Reshaping a minibinder for a helix-turn-helix regulator

The surface this binder covers is a run of helices and loops, together with a neighbouring pair of strands, on a bacterial helix-turn-helix transcriptional regulator. The binder has 88 residues and is built mainly from five strands. All structures and binding effects here are predicted by computer, not measured at the bench.

Target sequence: MARVATDKPAKRGRKGGFRSGCPIVCALDLVGDKWSLVVVRDMMLGKRKYREFLESPEGIPTNILADRLKSLEGQGIVRRRRYQAHPVRHEYALTRKGAELLPVLQQFVIWARKHVPGRWGDPPKGFFGATPDDLLKPKSKTPGGKN

Starting binder: DDDWWYYESEKTEKEFKFKFDLEDGSKIEIYITLILRILKNEKGKIKTLFIIEIYILYIDKDGKEYSLTINILLDKYGLSYNIEFEEN

The predicted pose of the binder on its target:
Amino acid sequence: MARVATDKPAKRGRKGGFRSGCPIVCALDLVGDKWSLVVVRDMMLGKRKYREFLESPEGIPTNILADRLKSLEGQGIVRRRRYQAHPVRHEYALTRKGAELLPVLQQFVIWARKHVPGRWGDPPKGFFGATPDDLLKPKSKTPGGKN
Amino acid sequence: DDDWWYYESEKTEKEFKFKFDLEDGSKIEIYITLILRILKNEKGKIKTLFIIEIYILYIDKDGKEYSLTINILLDKYGLSYNIEFEEN
């Protein structure tokens, strides 16, 4: 016997609304596009500035990068800070909400290396030893670092 | 094919600044930055990026600031650009 079609309908915003109450789907609605987690990955690896995110090996276009940064900021995954005037320059950092995506990305790497055929490079050093708390420290220490 | 991490092998950056004081007491500042980056991964693969950043700042006579930032990227995927307007 069917009840009302949805018991706890996900709140629907215009573009940021959720399709359902399933937590997996909610996460996908926030970061399930091709680019959001690429930007988050780059922040976990120490990138902070718009120009640095343009270095993505996946080749993120400038307009998509700008849109993704705005979306991640609006979702509370990333925070933006002006660190210079004349010219204005911003830097981006993961919030705790954003930093807690680290175990999710670690599992993507594990799964993809096991199941997806291809030539896989090694993860940056320290990537799997890091924790979300490591990403939130104000020091220069980052998981894997460059090179 | 590509590794997921590149590091900067070479960077050339040149910035040009232009500042104008207008008769009504307002000001315009224009910053143009040309950036050539050569990135290399551990396997010796190279990525080249050419970036033009144009930042235009208008400061009205009351000190209120308006800015426009234009980023232009040219890489192997072609040309992309983004324009951002800010008001304070």

Each round mutates the template, meaning the best binder so far, and is judged against it.

Round 1. Binder Thr33 grazes the target's Arg51 and Arg89, while Glu86 forms salt bridges with target Arg80 and Arg82. Does p.Thr33Ile with p.Glu86Met help or hurt?

Prediction: Neither, and the template stays. Ile33 remains peripheral, and Met86 rests on target His90. Binder Glu84 picks up the bridge to Arg80, which may offset the lost charge.

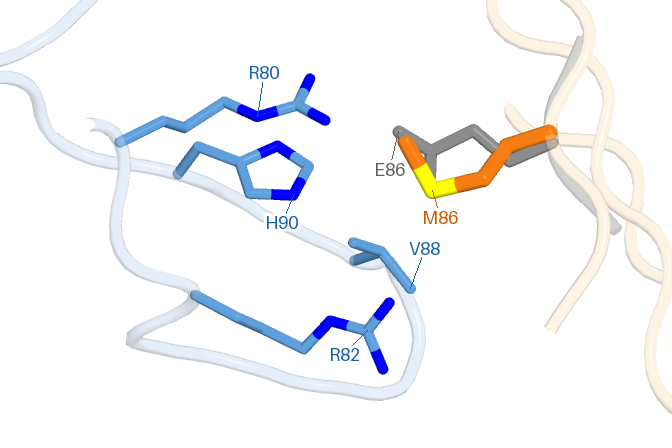
p.Glu86Met near target Arg80, Arg82 and His90, with the old side chain gray, the new one orange and target residues blue. Throughout, dashed lines are the polar contacts of just the one model drawn; the text counts only contacts that most of the models share.

Round 2. Binder Lys47 hydrogen-bonds to the backbone of target Pro57, Leu57 leans on target His86, and Ser80 touches target Pro61 and hydrogen-bonds to Thr62. Would p.Lys47Leu, p.Leu57His and p.Ser80Trp help or hurt the interaction?

Prediction: Hurt. The variant cannot be placed reliably, so explanations are tentative. Leucine cannot make lysine's side-chain hydrogen bond, and tryptophan may be too large beside Thr62.

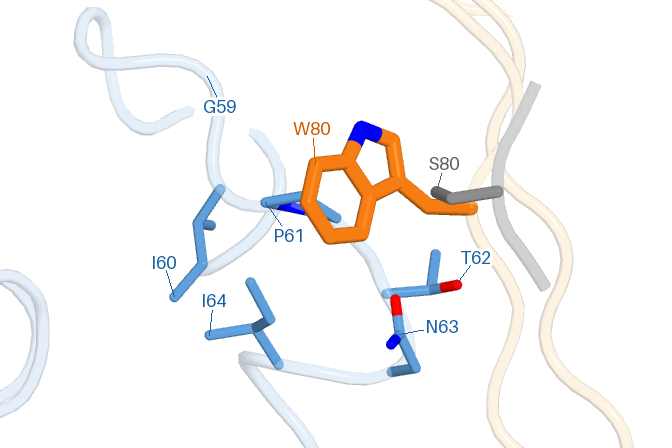
p.Ser80Trp laid onto the earlier design's pose, beside target Pro61, Thr62 and Asn63.

Round 3. Binder Tyr77 lies against target Gly59, and Ser80 bonds to both the backbone and side chain of target Thr62. In your view, do p.Tyr77Phe and p.Ser80Thr make the binder stick better?

Prediction: No, binding stays roughly where it was, and neither is kept. Phe77 still covers Gly59, while Thr80 preserves the hydrogen bonds and nestles against Thr62. The tyrosine hydroxyl appears dispensable.

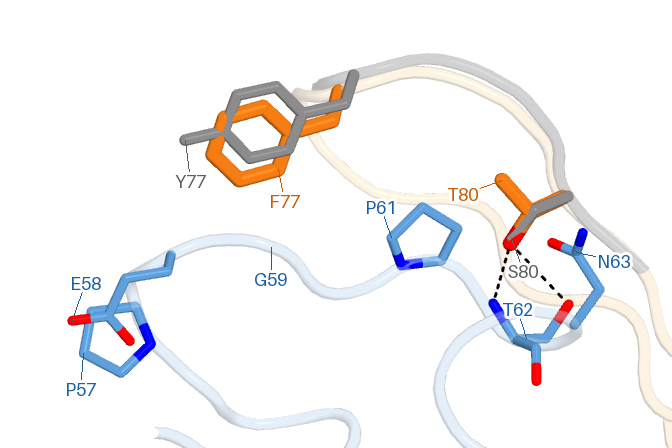
p.Ser80Thr and p.Tyr77Phe near target Gly59, Pro61 and Thr62.

Round 4. Binder Leu57 contacts target His86, and Leu73 contacts target Thr62. Which way do p.Leu57Lys and p.Leu73Phe shift affinity?

Prediction: Downward; affinity likely drops, and the binding position becomes uncertain. A charge replacing a nonpolar contact could be responsible, as could a ring crowding Thr62.

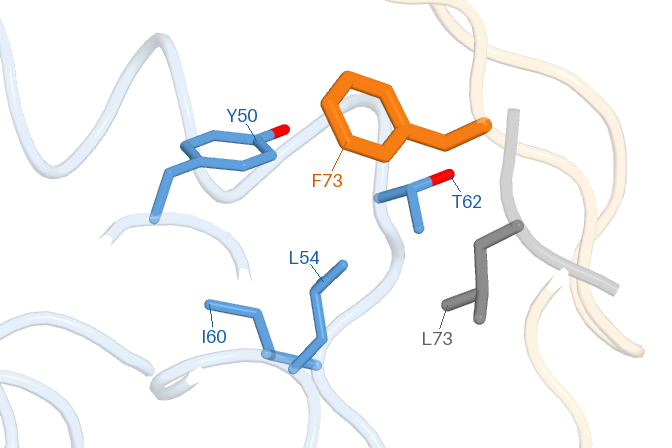
p.Leu73Phe among target Tyr50, Leu54, Ile60 and Thr62.

Round 5. Binder Glu65 hydrogen-bonds to target His86, Tyr77 covers target Gly59, and Glu86 pairs with target Arg80 and Arg82. How do p.Glu65Ile, p.Tyr77Leu and p.Glu86Leu alter the interaction?

Prediction: It is diminished, with no dependable model of the complex. Methionine is tolerated at binder position 86 in round 1, so suspicion leans toward the lost His86 bond or the missing ring, though neither is isolated.

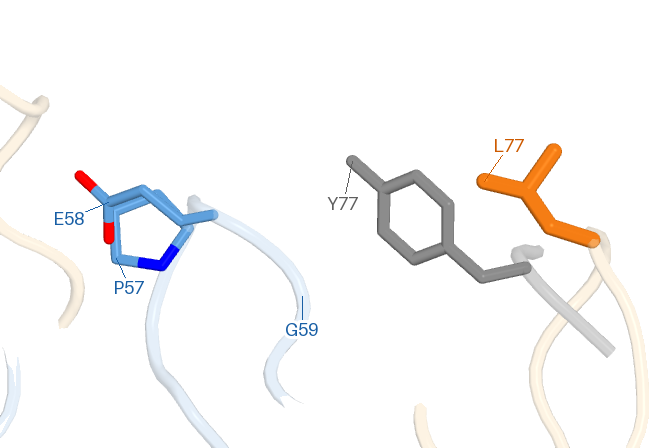
p.Tyr77Leu laid onto the earlier design's pose, near target Pro57, Glu58 and Gly59.

Round 6. Binder Trp4, in the N-terminal loop, sits against target Arg41, Asp122, Pro123 and Pro124 and bonds to the Asp122 backbone. Binder Glu86 bridges to target Arg80 and Arg82. Is binding better after p.Trp4Glu and p.Glu86Asp, or not?

Prediction: Not. It is worse, and the docking is uncertain. Aspartate keeps its charge but has less reach. The likelier cost is trading a broad ring that suits prolines for an acid near Asp122.

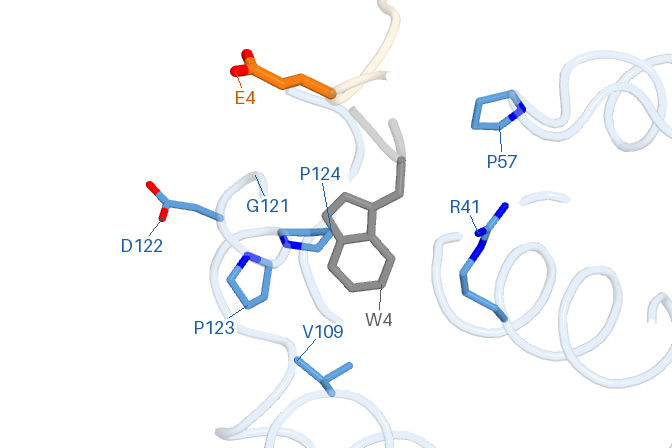
p.Trp4Glu laid onto the earlier design's pose, near target Arg41, Asp122, Pro123 and Pro124.

Round 7. Binder Asp2 has no lasting contact, and Leu49 just brushes target Leu54. Binder Tyr31 lies on target His86 and Pro87 and bonds to the His86 backbone. Do p.Asp2Ser, p.Tyr31Ser and p.Leu49Phe help or hurt?

Prediction: They hurt, and no trustworthy arrangement emerges. Serine is probably too short to cover the His86 loop, although the bulk of Phe49 could also matter.

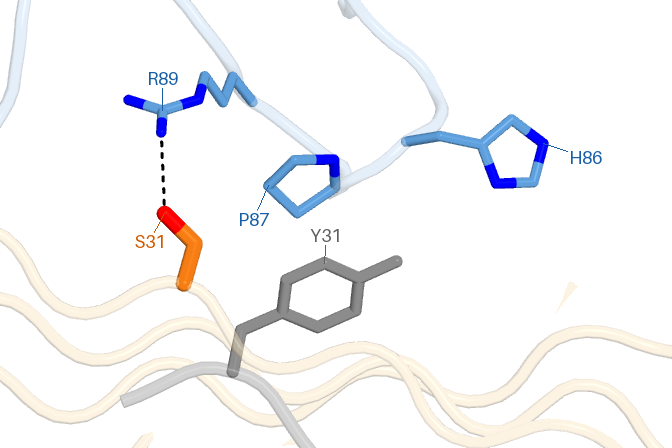
p.Tyr31Ser beside target His86, Pro87 and Arg89.

Round 8. Binder Asp75, on the fourth strand, makes no steady contact. Ser80, on the fifth, meets target Pro61 and Thr62. Would p.Asp75Arg and p.Ser80Asp help or hurt?

Prediction: Help, and this becomes the template. Arg75 reaches across target Gly59 to bond with the Ile60 backbone, while Asp80 retains the hydrogen bonds to Thr62. Arginine's length and hydrogen-bond donors suit exposed backbone, and the pair apparently outweighs the loss of binder Ile51's contact with Leu54 and Tyr77's with Gly59.

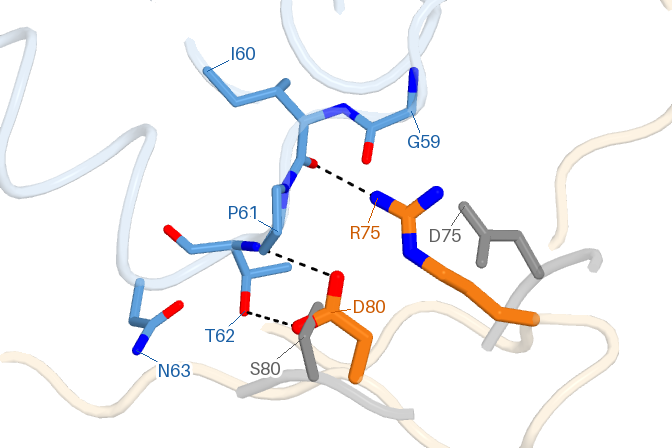
p.Ser80Asp and p.Asp75Arg along target Gly59, Ile60, Pro61 and Thr62.

Round 9. Binder Trp4 now touches target Arg41, Leu45 and Asp122 to Pro124, while Glu15 skims target Pro87 and Arg89. Would you expect p.Trp4Val and p.Glu15Tyr to make the binder stick better?

Prediction: No, they make binding worse. Val4 only grazes target Arg41, Pro57 and Glu58, and Tyr15 finds no steady partner. Together with round 6, this suggests position 4 needs a large ring.

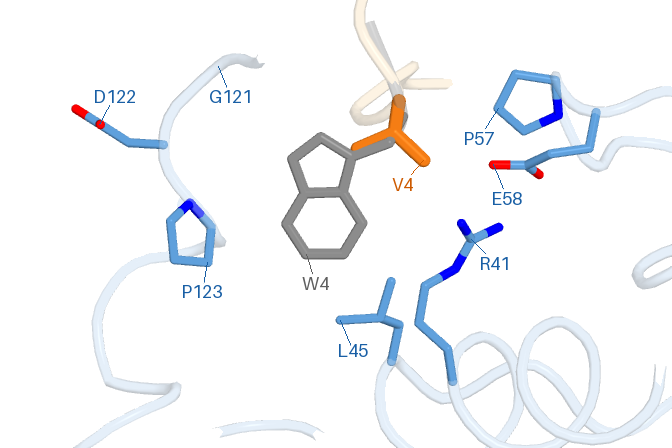
p.Trp4Val near target Arg41, Leu45, Pro57 and Pro123.

Round 10. Binder Glu13 forms a salt bridge with target Arg51, and Leu39 rests against target Glu55. In which direction do p.Glu13Tyr and p.Leu39His move affinity?

Prediction: Sharply downward, with no reliable placement on the target. Tyrosine cannot balance the charge of Arg51, and histidine may fit poorly where leucine lay. Either could contribute.

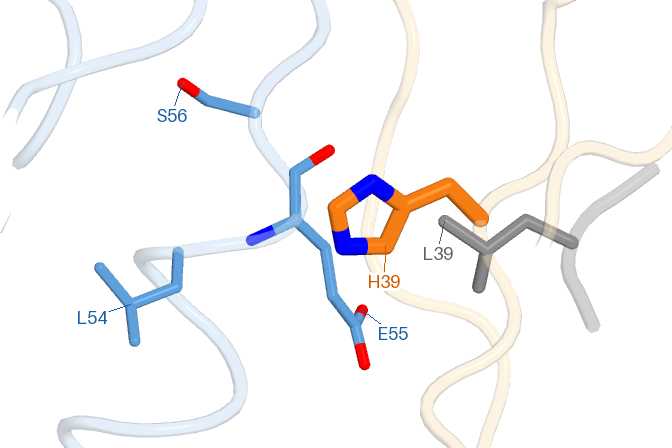
p.Leu39His laid onto the earlier design's pose, beside target Leu54, Glu55 and Ser56.

Round 11. Binder Tyr6 touches target Pro57, Glu15 skims target Pro87 and Arg89, and Lys47 now only brushes target Glu55 to Pro57. How do p.Tyr6Arg, p.Glu15Gln and p.Lys47Arg alter the interaction?

Prediction: It is enhanced, and all three join the template. Arg47 bonds to the Glu55 backbone, while Arg6 has no steady contact and Gln15 stays marginal. Binder Tyr7 gains a hydrogen bond to target Lys47, and Trp5 moves onto target Asp122 and Pro123 as Trp4 leaves the prolines. The new hydrogen bonds plausibly explain the gain, but the credit cannot be divided.

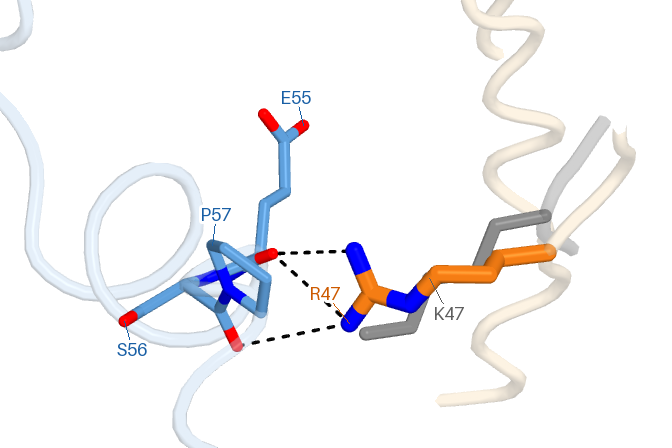
p.Lys47Arg beside target Glu55, Ser56 and Pro57.

Round 12. Binder Asp3 touches target Gly121, Arg6 has no regular partner, and Arg37 lies against target Glu55 in a salt bridge. Is binding better after p.Asp3Gly, p.Arg6Asn and p.Arg37Ile, or not?

Prediction: Not better; essentially unchanged, so the template stands. Gly3 loses its contact, Asn6 meets target Pro124, and Ile37 touches Glu55 without the charge pairing. Binder Asp1 reaches target Trp120, but Tyr7 loses its bond to target Lys47. Gains and losses may cancel.

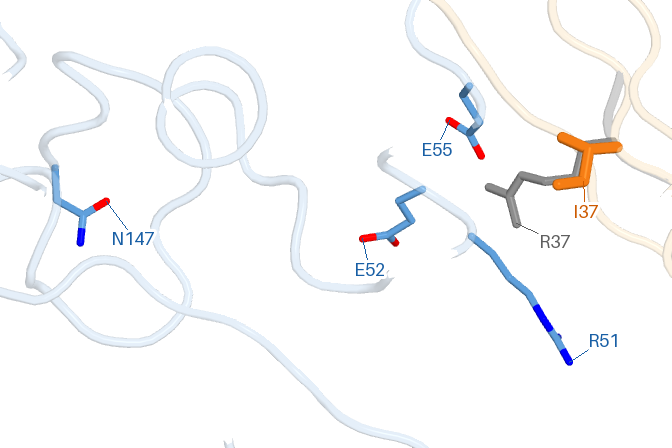
p.Arg37Ile near target Arg51, Glu52 and Glu55.

Round 13. Binder Ser9 hydrogen-bonds to target Glu55, while Glu29 makes no lasting contact. Do p.Ser9Arg and p.Glu29Tyr help or hurt?

Prediction: They hurt. Tyr29 finds no partner. Arg9 forms a salt bridge with Glu55 but comes close to the positive target Lys47, and binder Tyr7 loses its own bond to Glu55. Farther off, binder Asn88 lets go of target Arg82. Repulsion and disturbed hydrogen bonds probably outweigh the new bridge.

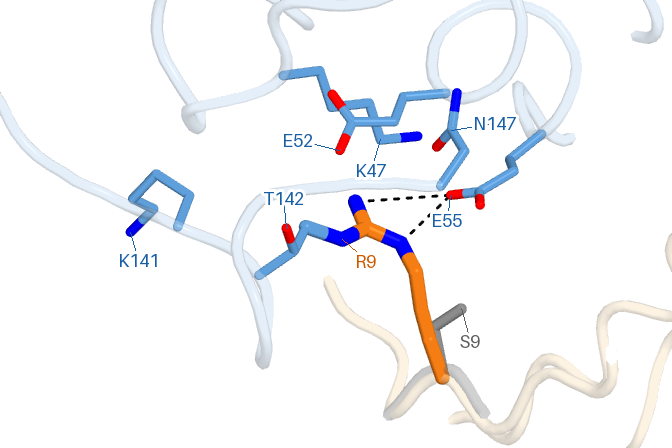
p.Ser9Arg near target Lys47, Glu52 and Glu55.

Round 14. Binder Asp3 touches target Gly121, and Trp5 spreads over target Val109 and Gly121 to Pro124. Would p.Asp3Gly and p.Trp5Gly help or hurt?

Prediction: Help, and both are carried forward. The glycines make only glancing contacts, but binder Trp4 gains target Leu45, Asp1 reaches Pro57 and Asp2 reaches Gly121. A more flexible loop without a competing tryptophan may let Trp4 settle better. Since p.Asp3Gly is also in the neutral round 12, it may not suffice alone.

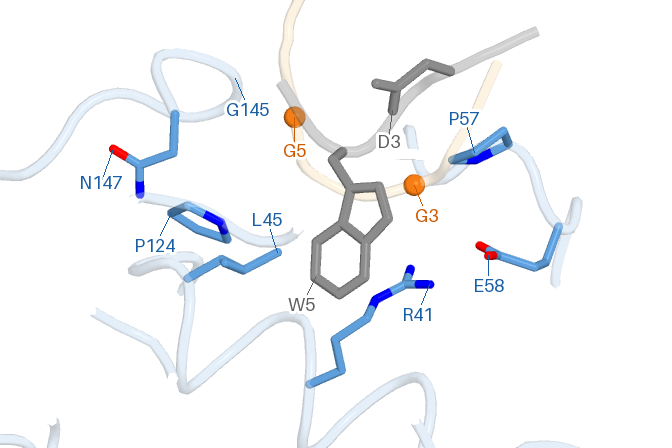
p.Trp5Gly and p.Asp3Gly near target Arg41, Leu45, Pro57 and Pro124.

Round 15. Binder Glu13 pairs with target Arg51, and Glu86 with target Arg80. What is your view: do p.Glu13Tyr and p.Glu86Arg make the binder stick better?

Prediction: No, they make binding far worse. Tyr13 has no steady contact, and Arg86 touches target His90 but faces the like charge of Arg80. Both steep declines so far include p.Glu13Tyr, which points to the Arg51 bridge, though repulsion may add to the damage here.

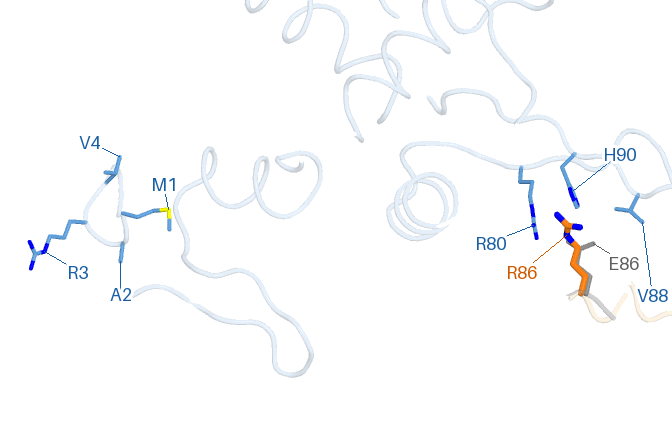
p.Glu86Arg near target Arg80, Val88 and His90.

Round 16. Binder Asp2 rests on target Gly121, while Glu87 has no steady contact. Which way do p.Asp2Val and p.Glu87Val shift affinity?

Prediction: Downward; affinity likely drops. Val2 still touches Gly121 and Val87 remains unengaged, so the contacts do not explain this result.

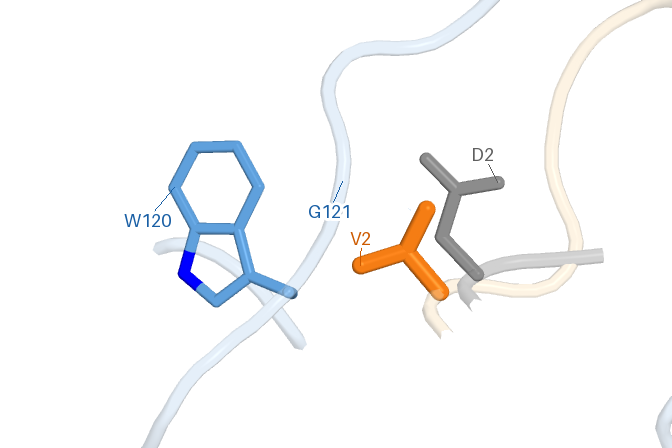
p.Asp2Val beside target Trp120 and Gly121.

Round 17. Binder Tyr7 hydrogen-bonds to target Lys47 and Glu55, and Arg75 bonds to the backbone of target Gly59 and Ile60. How do p.Tyr7Arg and p.Arg75His alter the interaction?

Prediction: It is diminished. Neither new residue holds a contact, and a fresh bond from binder Thr33 to target Arg89 does not compensate. Histidine probably lacks the reach, while arginine cannot both give and accept hydrogen bonds as tyrosine's hydroxyl does.

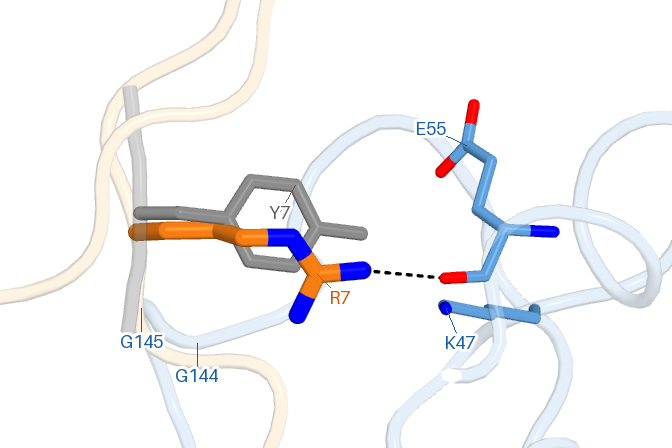
p.Tyr7Arg near target Lys47 and Glu55.

Round 18. Binder Arg37 forms a salt bridge with target Glu55, and Ile51 leans on target Arg51. Is binding better after p.Arg37Ile and p.Ile51Leu, or not?

Prediction: Better, yes, and both are kept. Leu51 touches target Leu54 as well as Arg51. Ile37 lies against Glu55, which gains a hydrogen bond from binder Ser9 and a salt bridge from Lys11. Because p.Arg37Ile also appears in neutral round 12, leucine's fit may be the difference, though it is never tested alone.

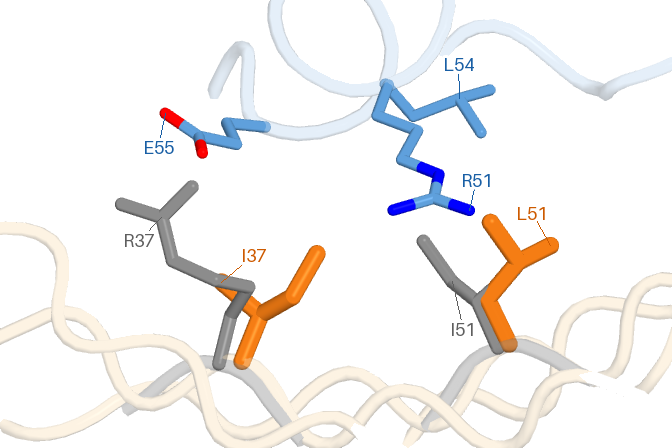
p.Ile51Leu and p.Arg37Ile beside target Arg51, Leu54 and Glu55.

This last template, combining the mutations of rounds 8, 11, 14 and 18, is the best overall. It is predicted to bind far better than the start, with a confidently modelled interface.

Final binder: DDGWGRYESEKTEKQFKFKFDLEDGSKIEIYITLILIILKNEKGKIRTLFLIEIYILYIDKDGKEYSLTINILLRKYGLDYNIEFEEN

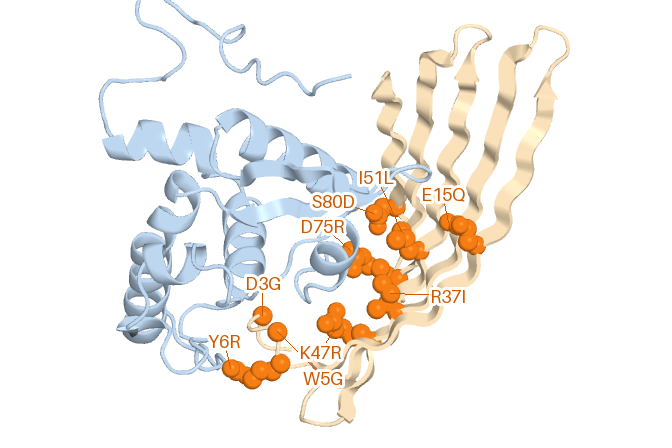
The whole final complex, with the target pale blue, the binder pale orange and side chains that differ from the start as orange spheres.

What does this target want from a binder? The predictions favor a large aromatic at binder position 4, set in a flexible loop and covering target Arg41, Leu45, Val109, Gly121 to Pro124 and Phe127. They favor acids at binder positions 13 and 53 facing target Arg51, with leucine at 51 reaching Leu54. Target Glu55 is best served by binder Tyr7, Ser9 and Lys11 as polar partners, with aliphatic side chains at 37, 39 and 49 alongside.

Along the target's backbone from Glu55 to Thr62, the models favor arginines at binder positions 47 and 75 and a small hydrogen-bonding residue at 80. At the target's His86 loop, they favor keeping binder Tyr31, Tyr55, Leu57 and Glu65.

They disfavor shrinking binder Trp4, removing the charge of Glu13, adding bulk near target Thr62, and placing positive side chains close to target Lys47 or Arg80. Since every round changes several residues together, each of these preferences remains an inference.